Designing a minibinder against a tetratricopeptide repeat protein

The target is a tetratricopeptide repeat protein from Pseudomonadota, possibly just one domain of it. The binding site runs across its helices and nearby loops, mixing hydrophobic side chains with polar and charged ones.

Target sequence: MTQGKIADILQARGQLEEALRIRTEELPVYERLGDVRSKAVTQGKIADILQARGQLEEALRIRTEEELPVYERLGDVRELLVCRAKIALNLLARKAPDDRQPANILLCLALAEAQRLGLPEAGQIAQILNHFEMDCGGAPLQPSGTANADQ

Starting minibinder, 73 residues: SEEKIRRLERIARLVAREAGYEPVPESVLEDAKRVLREAESPHVKRLARQVLMYVWQVRLDNGGEEERRRRRR

The predicted pose of the binder on its target:
């Protein structure tokens, strides 16, 4: 199974397993302290690892249900734009046709904010858009049928 | 090929080790893209795409950290 193979590659030498253990052990500390921002950041890092292990649905659930609402409530613009870009990557990893348009919308929102704020994330988001042959052309982000499945 | 899989393993290991602590260099991203472009096996292409996505995730995290670390001496 290709997803299992990715996880095996990333877990060679125990590095991904160790990262997951460390992040999971951080959560109860932040809960006890009431540090909602640090908890959300840690959950996002857990979602990154879960996605790399092929657990795409659980990663997506964490990002959309547990992480993103916190950044919205706190007004943490940088974490919010990064989280949106990561949700887009999570959707694209599922490779479901209906996910392309929501992913494009999220990447373009994240790009616009990163550019407005002069953040280096703008360059990373632009590279992702280019790779998937997406653009933010000023037009509404409608299904266009321009996907290159080979990428 | 087996060479491409080993290269992906090295990329994934480097990125996993650096996650959240060090910027992932542009050369690592370009290496993952090259493996994806050159792979002929659908299995290897799928693996390369998934590794590339992981590289992007980590680079997105490191964007702000790169700015802060530039001020080091």
């Amino acid at each position: 199974m290709t997803q299992g193979k990715i996880a095996d590659i990333l877990q060679a030498r125990g590095q991904l397993e160790e990262a997951l253990r460390i992040r999971t052990e951080e959560l109860p500390v932040y809960e006890r302290l009431g540090d909602v921002r640090s908890k959300a950041v840690t959950q996002g890092k857990i979602a990154d690892i879960l996605q790399a292990r092929g657990q795409l649905e659980e990663a997506l659930r964490i990002r959309t249900e547990e992480e993103l609402p916190v950044y919205e409530r706190l007004g943490d613009v940088r974490e919010l734009l990064v989280c949106r870009a990561k949700i887009a990557l999570n959707l694209l990893a599922r490779k479901a046709p209906d996910d392309r348009q929501p992913a494009n919308i999220l990447l373009c929102l994240a790009l616009a904010e990163a550019q407005r704020l002069g953040l280096p994330e703008a360059g990373q988001i632009a590279q992702i858009l280019n790779h998937f042959e997406m653009d933010c052309g000023g037009a509404p982000l409608q299904p266009s049928g321009t996907a290159n499945a080979d990428q | 090929s087996e060479e491409k899989i080993r290269r992906l393993e090295r990329i994934a290991r480097l990125v996993a080790r650096e996650a959240g602590y060090e910027p992932v260099p542009e050369s690592v991203l370009e290496d993952a893209k090259r493996v994806l472009r050159e792979a002929e096996s659908p299995h290897v292409k799928r693996l390369a795409r998934q590794v590339l996505m992981y590289v992007w995730q980590v680079r997105l995290d490191n964007g702000g950290e790169e700015e802060r670390r530039r001020r080091r001496r």

The binder makes most of its contacts through its third helix. All structures here are predicted, and every binding outcome is computed from their interfaces rather than measured. Each design is compared with the working design, the best so far, and its substitutions carry forward only if it takes over that role.

1. What happens with Q50R and W56F, both in the third helix? Binder Gln50 has no steady contact, while Trp56 lies against target Leu89, Ile128, His131 and Phe132. Prediction: computed binding goes up, and this becomes the working design. Phe56 keeps all those partners except Phe132, Arg50 grazes the target, and binder Arg59 and Leu60 gain contacts. The smaller ring may let the helix settle better, though neither substitution is isolated.

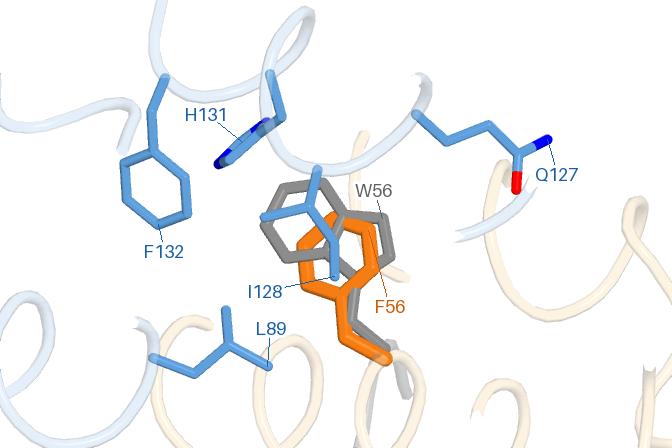
W56F beside target Leu89, Ile128, His131 and Phe132, with the old side chain gray, the new one orange and target residues blue. In every panel, a dashed line is a polar contact in that particular model; some don't hold up in repeat predictions, and the text doesn't count them.

2. What about R13Q and L36E? In the binder's first helix, Arg13 brushes target Gln11 and Gln15; in its second, Leu36 rests on target Asp150 and Gln151. Prediction: this design comes out behind. Gln13 meets target Ala12 and Glu36 hydrogen-bonds to His131, but binder Lys45 loses its salt bridge to Asp150. Added negative charge may disfavor that acidic tail.

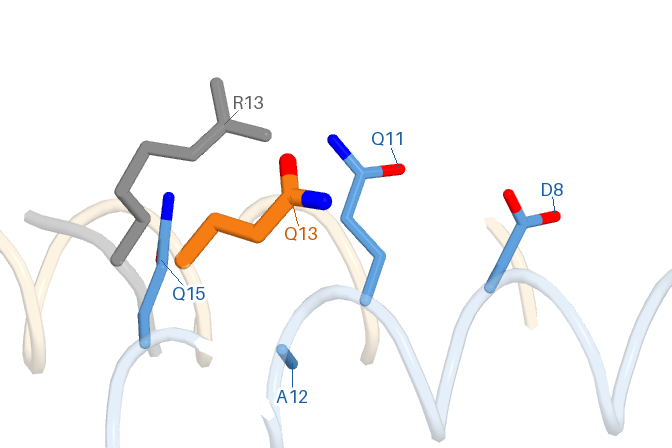
R13Q with target Gln11, Ala12 and Gln15.

3. How do F56W and R59Y fare? Binder Phe56 sits against target Leu89, Ile128 and His131, and Arg59 hydrogen-bonds to target Gln124 and Gln127. Prediction: a far weaker binder is expected, with no reliable placement on the target. The starting design accommodates tryptophan, so suspicion falls on losing arginine's long hydrogen-bonding reach.

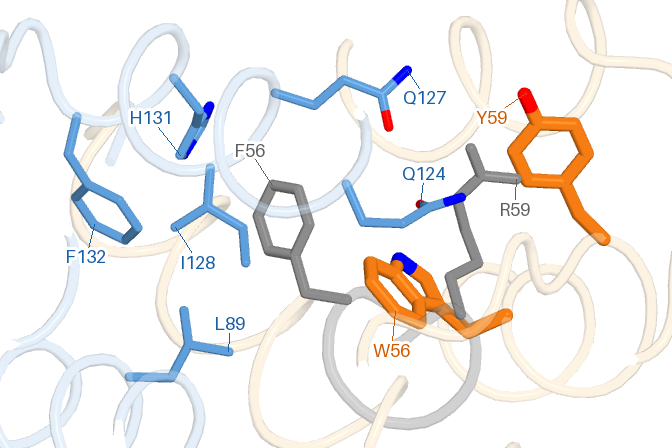
F56W and R59Y overlaid on the earlier pose, near target Leu89, Gln124, Gln127 and His131.

4. Where do R50E and M53A lead? Binder Arg50 skims target Ala52, Arg53 and Gly54, while Met53 nestles among target Leu89, Leu92, Ala93 and Phe132. Prediction: computed binding goes down. Neither new residue keeps a steady contact. Alanine probably leaves the hydrophobic patch uncovered, although the charge reversal could contribute.

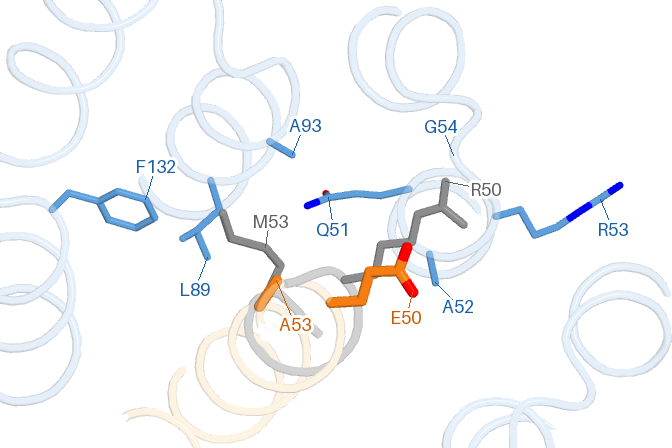
M53A and R50E with target Ala52, Arg53, Leu89 and Phe132.

5. What follows from L29Q, L36I and F56L? The binder's second-helix Leu29 leans on target Gln127 and Leu36 on the target's tail, while Phe56 covers target Leu89, Ile128 and His131. Prediction: the design is far inferior by the score, and its position is uncertain. Leucine may not replace the ring's broad surface, but any of these substitutions could be responsible.

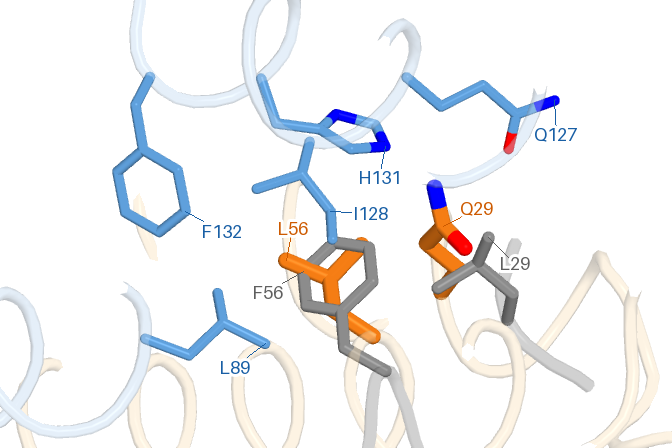
F56L and L29Q with target Leu89, Gln127, Ile128 and His131.

6. What do K45Y and Y54R do to the third helix's interface? Binder Lys45 forms a salt bridge with target Asp150, and Tyr54 lies over target Asp48 and Ala52. Prediction: predicted affinity is much lower, with no dependable pose. Tyrosine cannot keep the salt bridge, and arginine may sit poorly near target Lys86; both explanations are tentative.

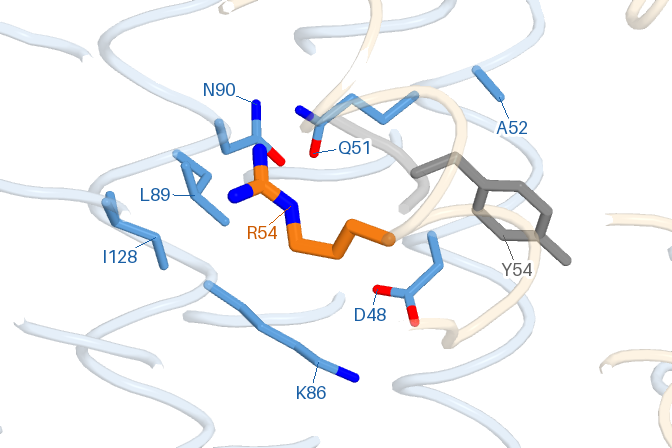
Y54R overlaid on the earlier pose, near target Asp48, Ala52 and Lys86.

7. How does the binder respond to R49L and R59K? Its Arg49 lies close to the like-charged target Lys95 and hydrogen-bonds to the backbone of Ala149 and Gln151; its Arg59 bonds to target Gln124 and Gln127. Prediction: computed binding goes down sharply, and no trustworthy complex emerges. Leucine's side chain cannot hydrogen-bond and lysine offers fewer donors, which may outweigh any relief from repulsion.

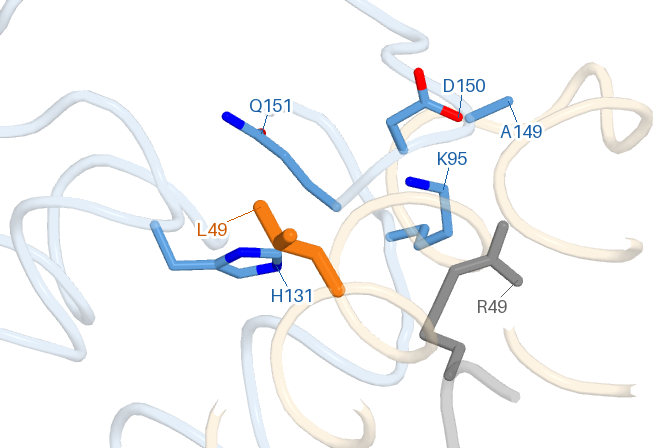
R49L overlaid on the earlier pose, near target Lys95, Ala149 and Gln151.

8. What comes of L52F and M53V? Binder Leu52 touches target His131, and neighboring Met53 covers the patch around target Leu92. Prediction: this design comes out far behind. The binder shifts, with Phe52 reaching target Phe132 while Val53 retains only Leu89 and Ala93. Contacts with the target's tail are also lost. Short, branched valine probably lacks methionine's reach, and the added ring may displace the helix.

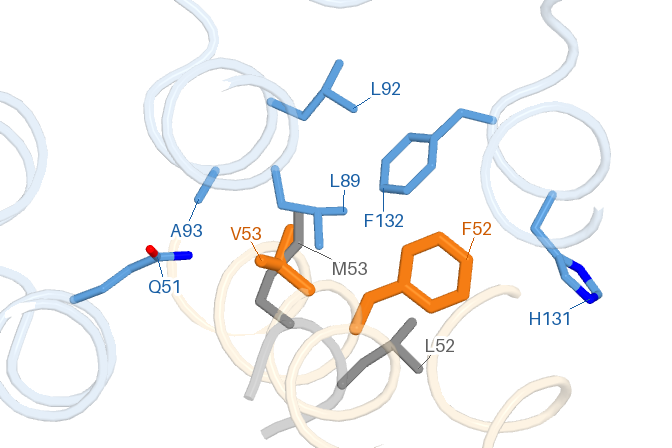
M53V and L52F with target Leu89, Leu92, His131 and Phe132.

9. And R49D with R50F? Binder Arg49 holds the backbone of the target's tail, while Arg50 makes only glancing contact around target Ala52. Prediction: a much weaker binder is expected, without a settled pose. Aspartate might complement target Lys95, but it cannot donate arginine's hydrogen bonds and could repel Asp150. Phenylalanine's share is unknown.

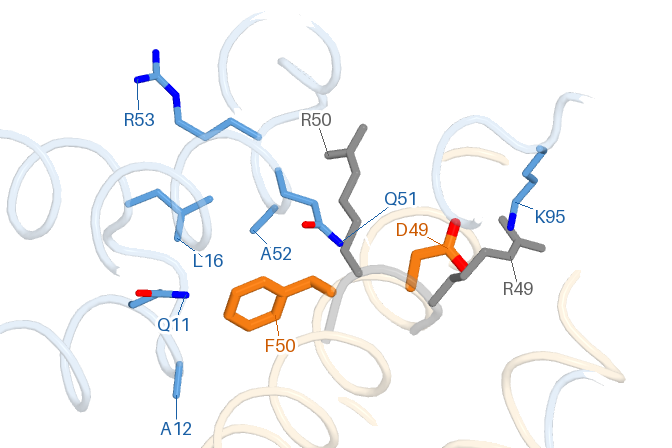
R50F and R49D with target Ala52, Arg53 and Lys95.

10. What is the effect of A19E and G64A? Binder Ala19, in a loop, has no steady partner, and third-helix Gly64 grazes target Pro120 and Glu121. Prediction: predicted affinity is higher, making this the working design. Glu19 makes no steady contact, and Ala64 only brushes target Arg78, Glu79 and Glu121. The pose shifts, giving up some tail contacts but pairing binder Glu65 with target Lys45. Alanine may steady the helix, though its effect is not isolated.

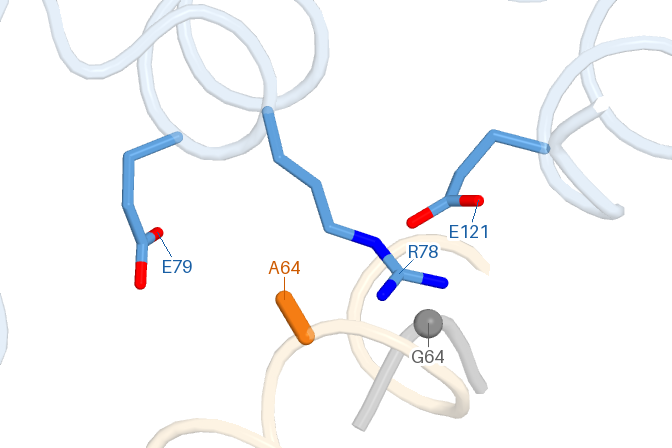
G64A near target Arg78, Glu79 and Glu121, with the old binder overlaid on the new pose.

11. What should we expect from R50D and R71A? Binder Arg50 now lacks a steady contact, while Arg71, near the chain's end, pairs with target Asp76 but also sits against target Arg37. Prediction: computed binding is about level, so the working design stays. The pose shifts, Asp50 meets target Ile6, and Ala71 has no steady partner. Losing an attraction and a repulsion together may roughly cancel.

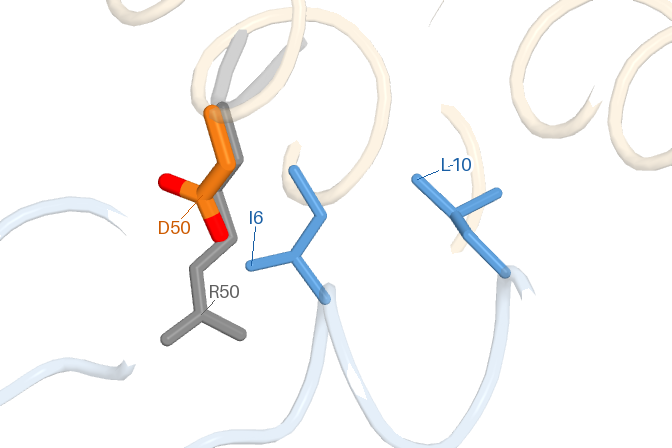
R50D with target Ile6 and Leu10.

12. How do R50K, L60R and R72V play out? Binder Arg50 has no steady partner, Leu60 fits against target Ala85, Lys86 and Ile128, and Arg72 brushes target Tyr30. Prediction: predicted affinity is far lower, and the binder has no reliable position. The likeliest cause is Arg60, which would put positive charge on a largely hydrophobic spot beside target Lys86.

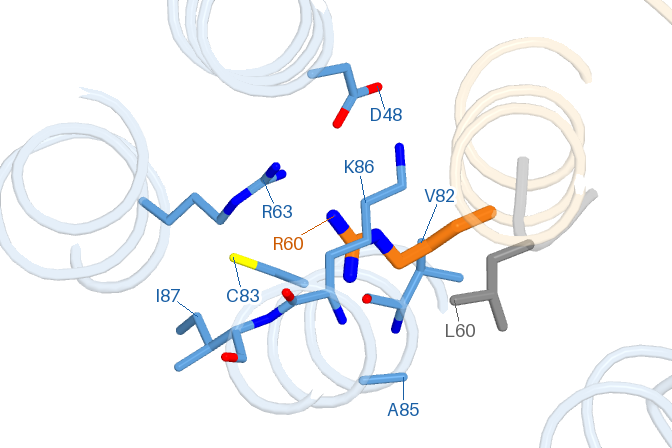
L60R overlaid on the earlier pose, near target Val82, Ala85 and Lys86.

13. What happens with E26Q, V35I and Y54S? In the binder's second helix, Glu26 hydrogen-bonds to target Gln127 and Val35 has no steady contact; third-helix Tyr54 rests on target Ala52. Prediction: superior by the score, this becomes the working design. Gln26 keeps the hydrogen bond, Ile35 remains out of contact, and Ser54 just grazes Ala52. Binder Arg59 trades a backbone hydrogen bond to target Gln124 for a side-chain one. These small changes do not clearly explain the gain.

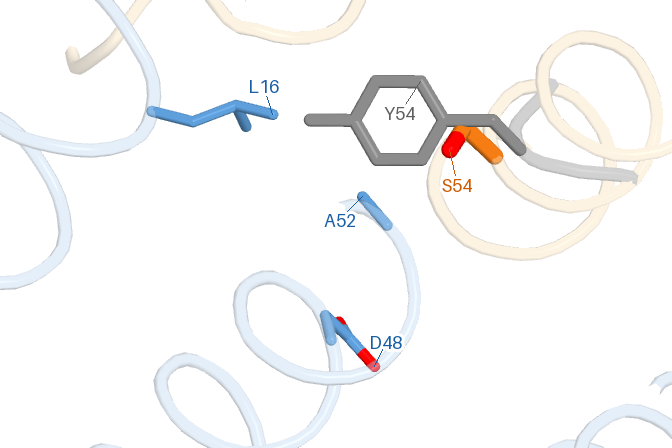
Y54S with target Leu16, Asp48 and Ala52.

14. Where do R49M and L60Y take the design? Binder Arg49 hydrogen-bonds to the backbone of target Ala149, and Leu60 contacts target Ala85 and Ile128. Prediction: it comes out far behind, with no credible pose. Methionine offers length without arginine's hydrogen-bond donors, and tyrosine may be too bulky for leucine's niche.

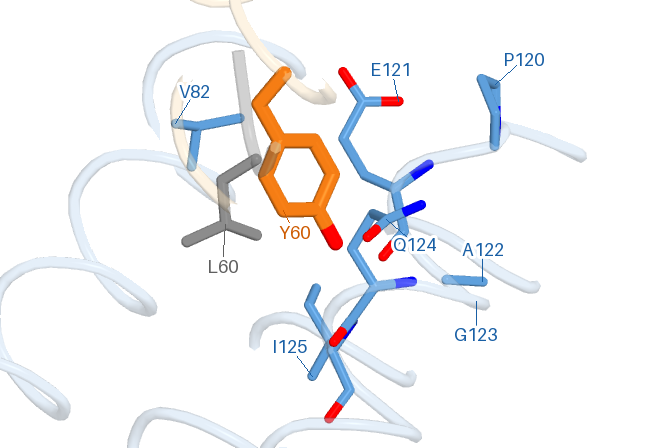
L60Y overlaid on the earlier pose, near target Val82, Glu121, Gln124 and Ile125.

15. What do K4L and Q57L bring? Binder Lys4, in the first helix, has no steady contact; Gln57 lies against target Asp48 and hydrogen-bonds to Gln51. Prediction: predicted affinity is essentially unchanged, and neither substitution is kept. Leu4 stays off the interface, while Leu57 touches target Asp48, Gln51, Lys86 and Leu89. Broader packing may offset the lost hydrogen bond.

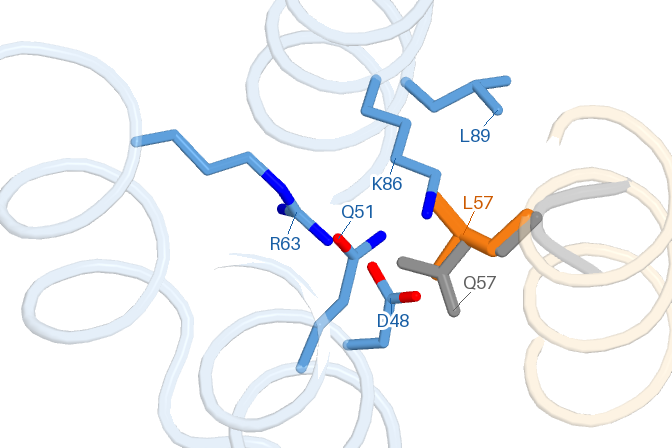
Q57L with target Asp48, Gln51, Lys86 and Leu89.

16. How about H43F, K45R and S54Y in the third helix? Binder His43 touches target Ala7, binder Lys45 pairs with target Asp150, and Ser54 skims target Ala52. Prediction: the designs are about even by the score, so the working design stands. Phe43 meets target Lys5, Ile6 and Ile9, and Tyr54 spreads over Leu16, Asp48, Ile49 and Ala52, but binder Arg45 has no steady partner. Extra packing may balance the missing salt bridge.

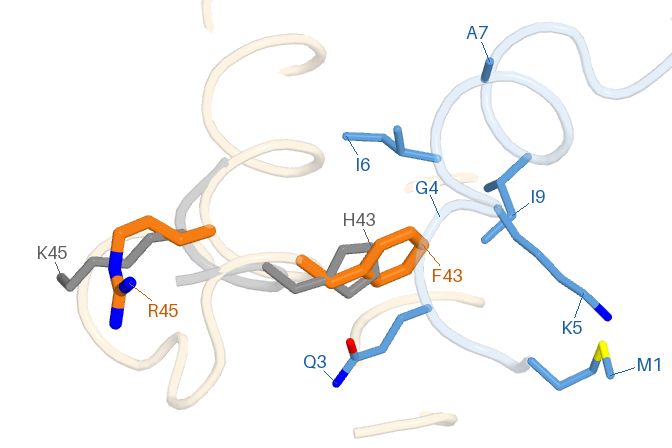
H43F and K45R with target Lys5, Ile6, Ala7 and Ile9.

17. What if S54Y comes with S41E? Binder Ser54 only brushes target Ala52, and Ser41, in a loop, has no steady contact. Prediction: computed binding holds roughly steady, and the working design remains. Glu41 finds no partner, while Tyr54 covers target Leu16, Asp48 and Ala52. The larger contact area apparently adds little, suggesting that Ser54 is not the main source of the gain in design 13.

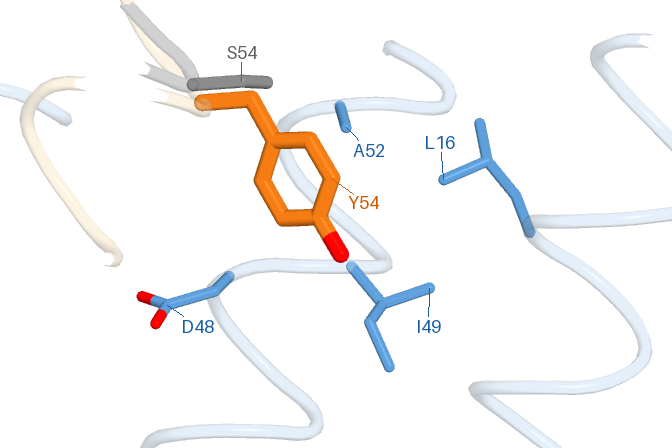
S54Y with target Leu16, Asp48, Ile49 and Ala52.

18. What results from M53I and A64W? Binder Met53 contacts target Leu89, Leu92, Ala93 and Phe132, while Ala64 grazes target Arg78 and Glu121. Prediction: this is expected to be a weaker binder. Ile53 misses Leu92, and Trp64 leans on Arg78. Binder Arg49 gains backbone hydrogen bonds, but Arg59 loses its bond to target Gln127 and Glu65 its salt bridge. Either shorter reach at 53 or bulk at 64 could be responsible.

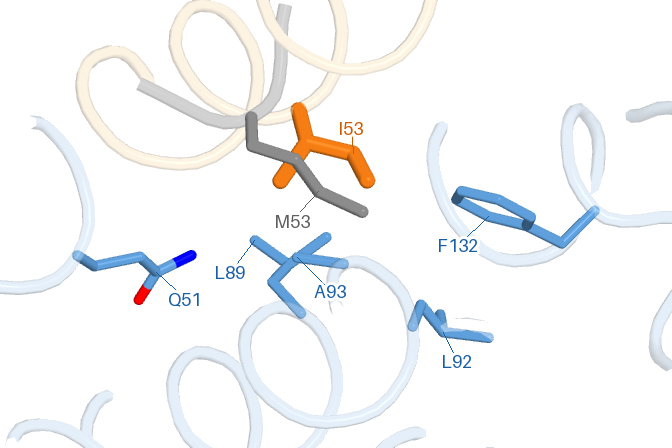
M53I with target Leu89, Leu92, Ala93 and Phe132.

19. What do R49V and Q57Y do? Binder Arg49 touches target Lys95 and Gln151 and bonds to the Ala149 backbone, while Gln57 bonds to target Gln51. Prediction: computed binding goes down steeply, leaving the pose unresolved. Leucine is tolerated at 57, but tyrosine may crowd the site, and valine removes arginine's hydrogen bonding.

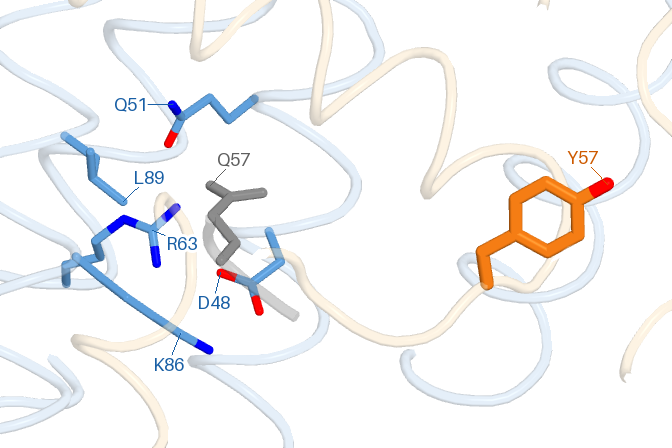
Q57Y overlaid on the earlier pose, near target Asp48, Gln51, Lys86 and Leu89.

The best design overall is design 13, carrying A19E, E26Q, V35I, Q50R, Y54S, W56F and G64A. Its predicted affinity is far higher than the starting design's, and its interface is modelled with confidence.

Final sequence: SEEKIRRLERIARLVAREEGYEPVPQSVLEDAKRILREAESPHVKRLARRVLMSVFQVRLDNGAEEERRRRRR

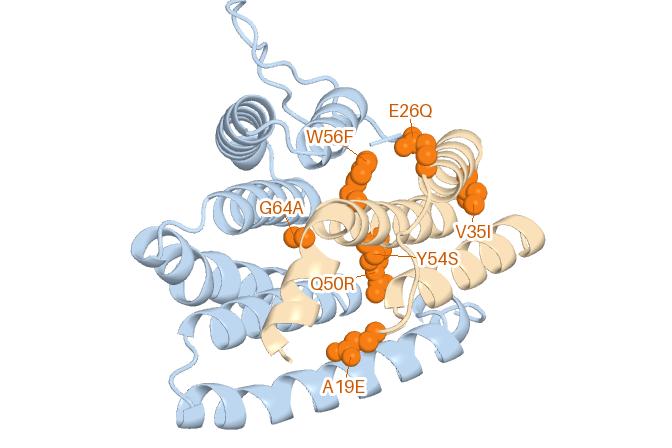
The final complex, with the target pale blue, the binder pale orange and side chains that differ from the start as orange spheres.

What does this target want from a binder? The predictions favor a helix with a closely fitted hydrophobic face: long, flexible Met53 reaching target Leu92 and Phe132, aromatic Phe56 against Leu89, Ile128 and His131, and medium-sized Leu60 beside Ala85. Around that face they favor hydrogen-bond donors, with binder Arg49 holding the tail's backbone and Arg59 engaging target Gln124 and Gln127. Small, helix-friendly alanine appears to suit position 64, and salt bridges from binder Asp61 to target Lys86 and binder Glu65 to target Lys45 extend the interface.

Binder positions 50, 54 and 57 allow some variation. The predictions weigh against shortening Met53, putting charge or bulk at 60, and replacing Arg49 or Arg59, even though Arg49 sits beside a positive charge. Because substitutions always come in groups, these preferences remain inferences from recurring patterns.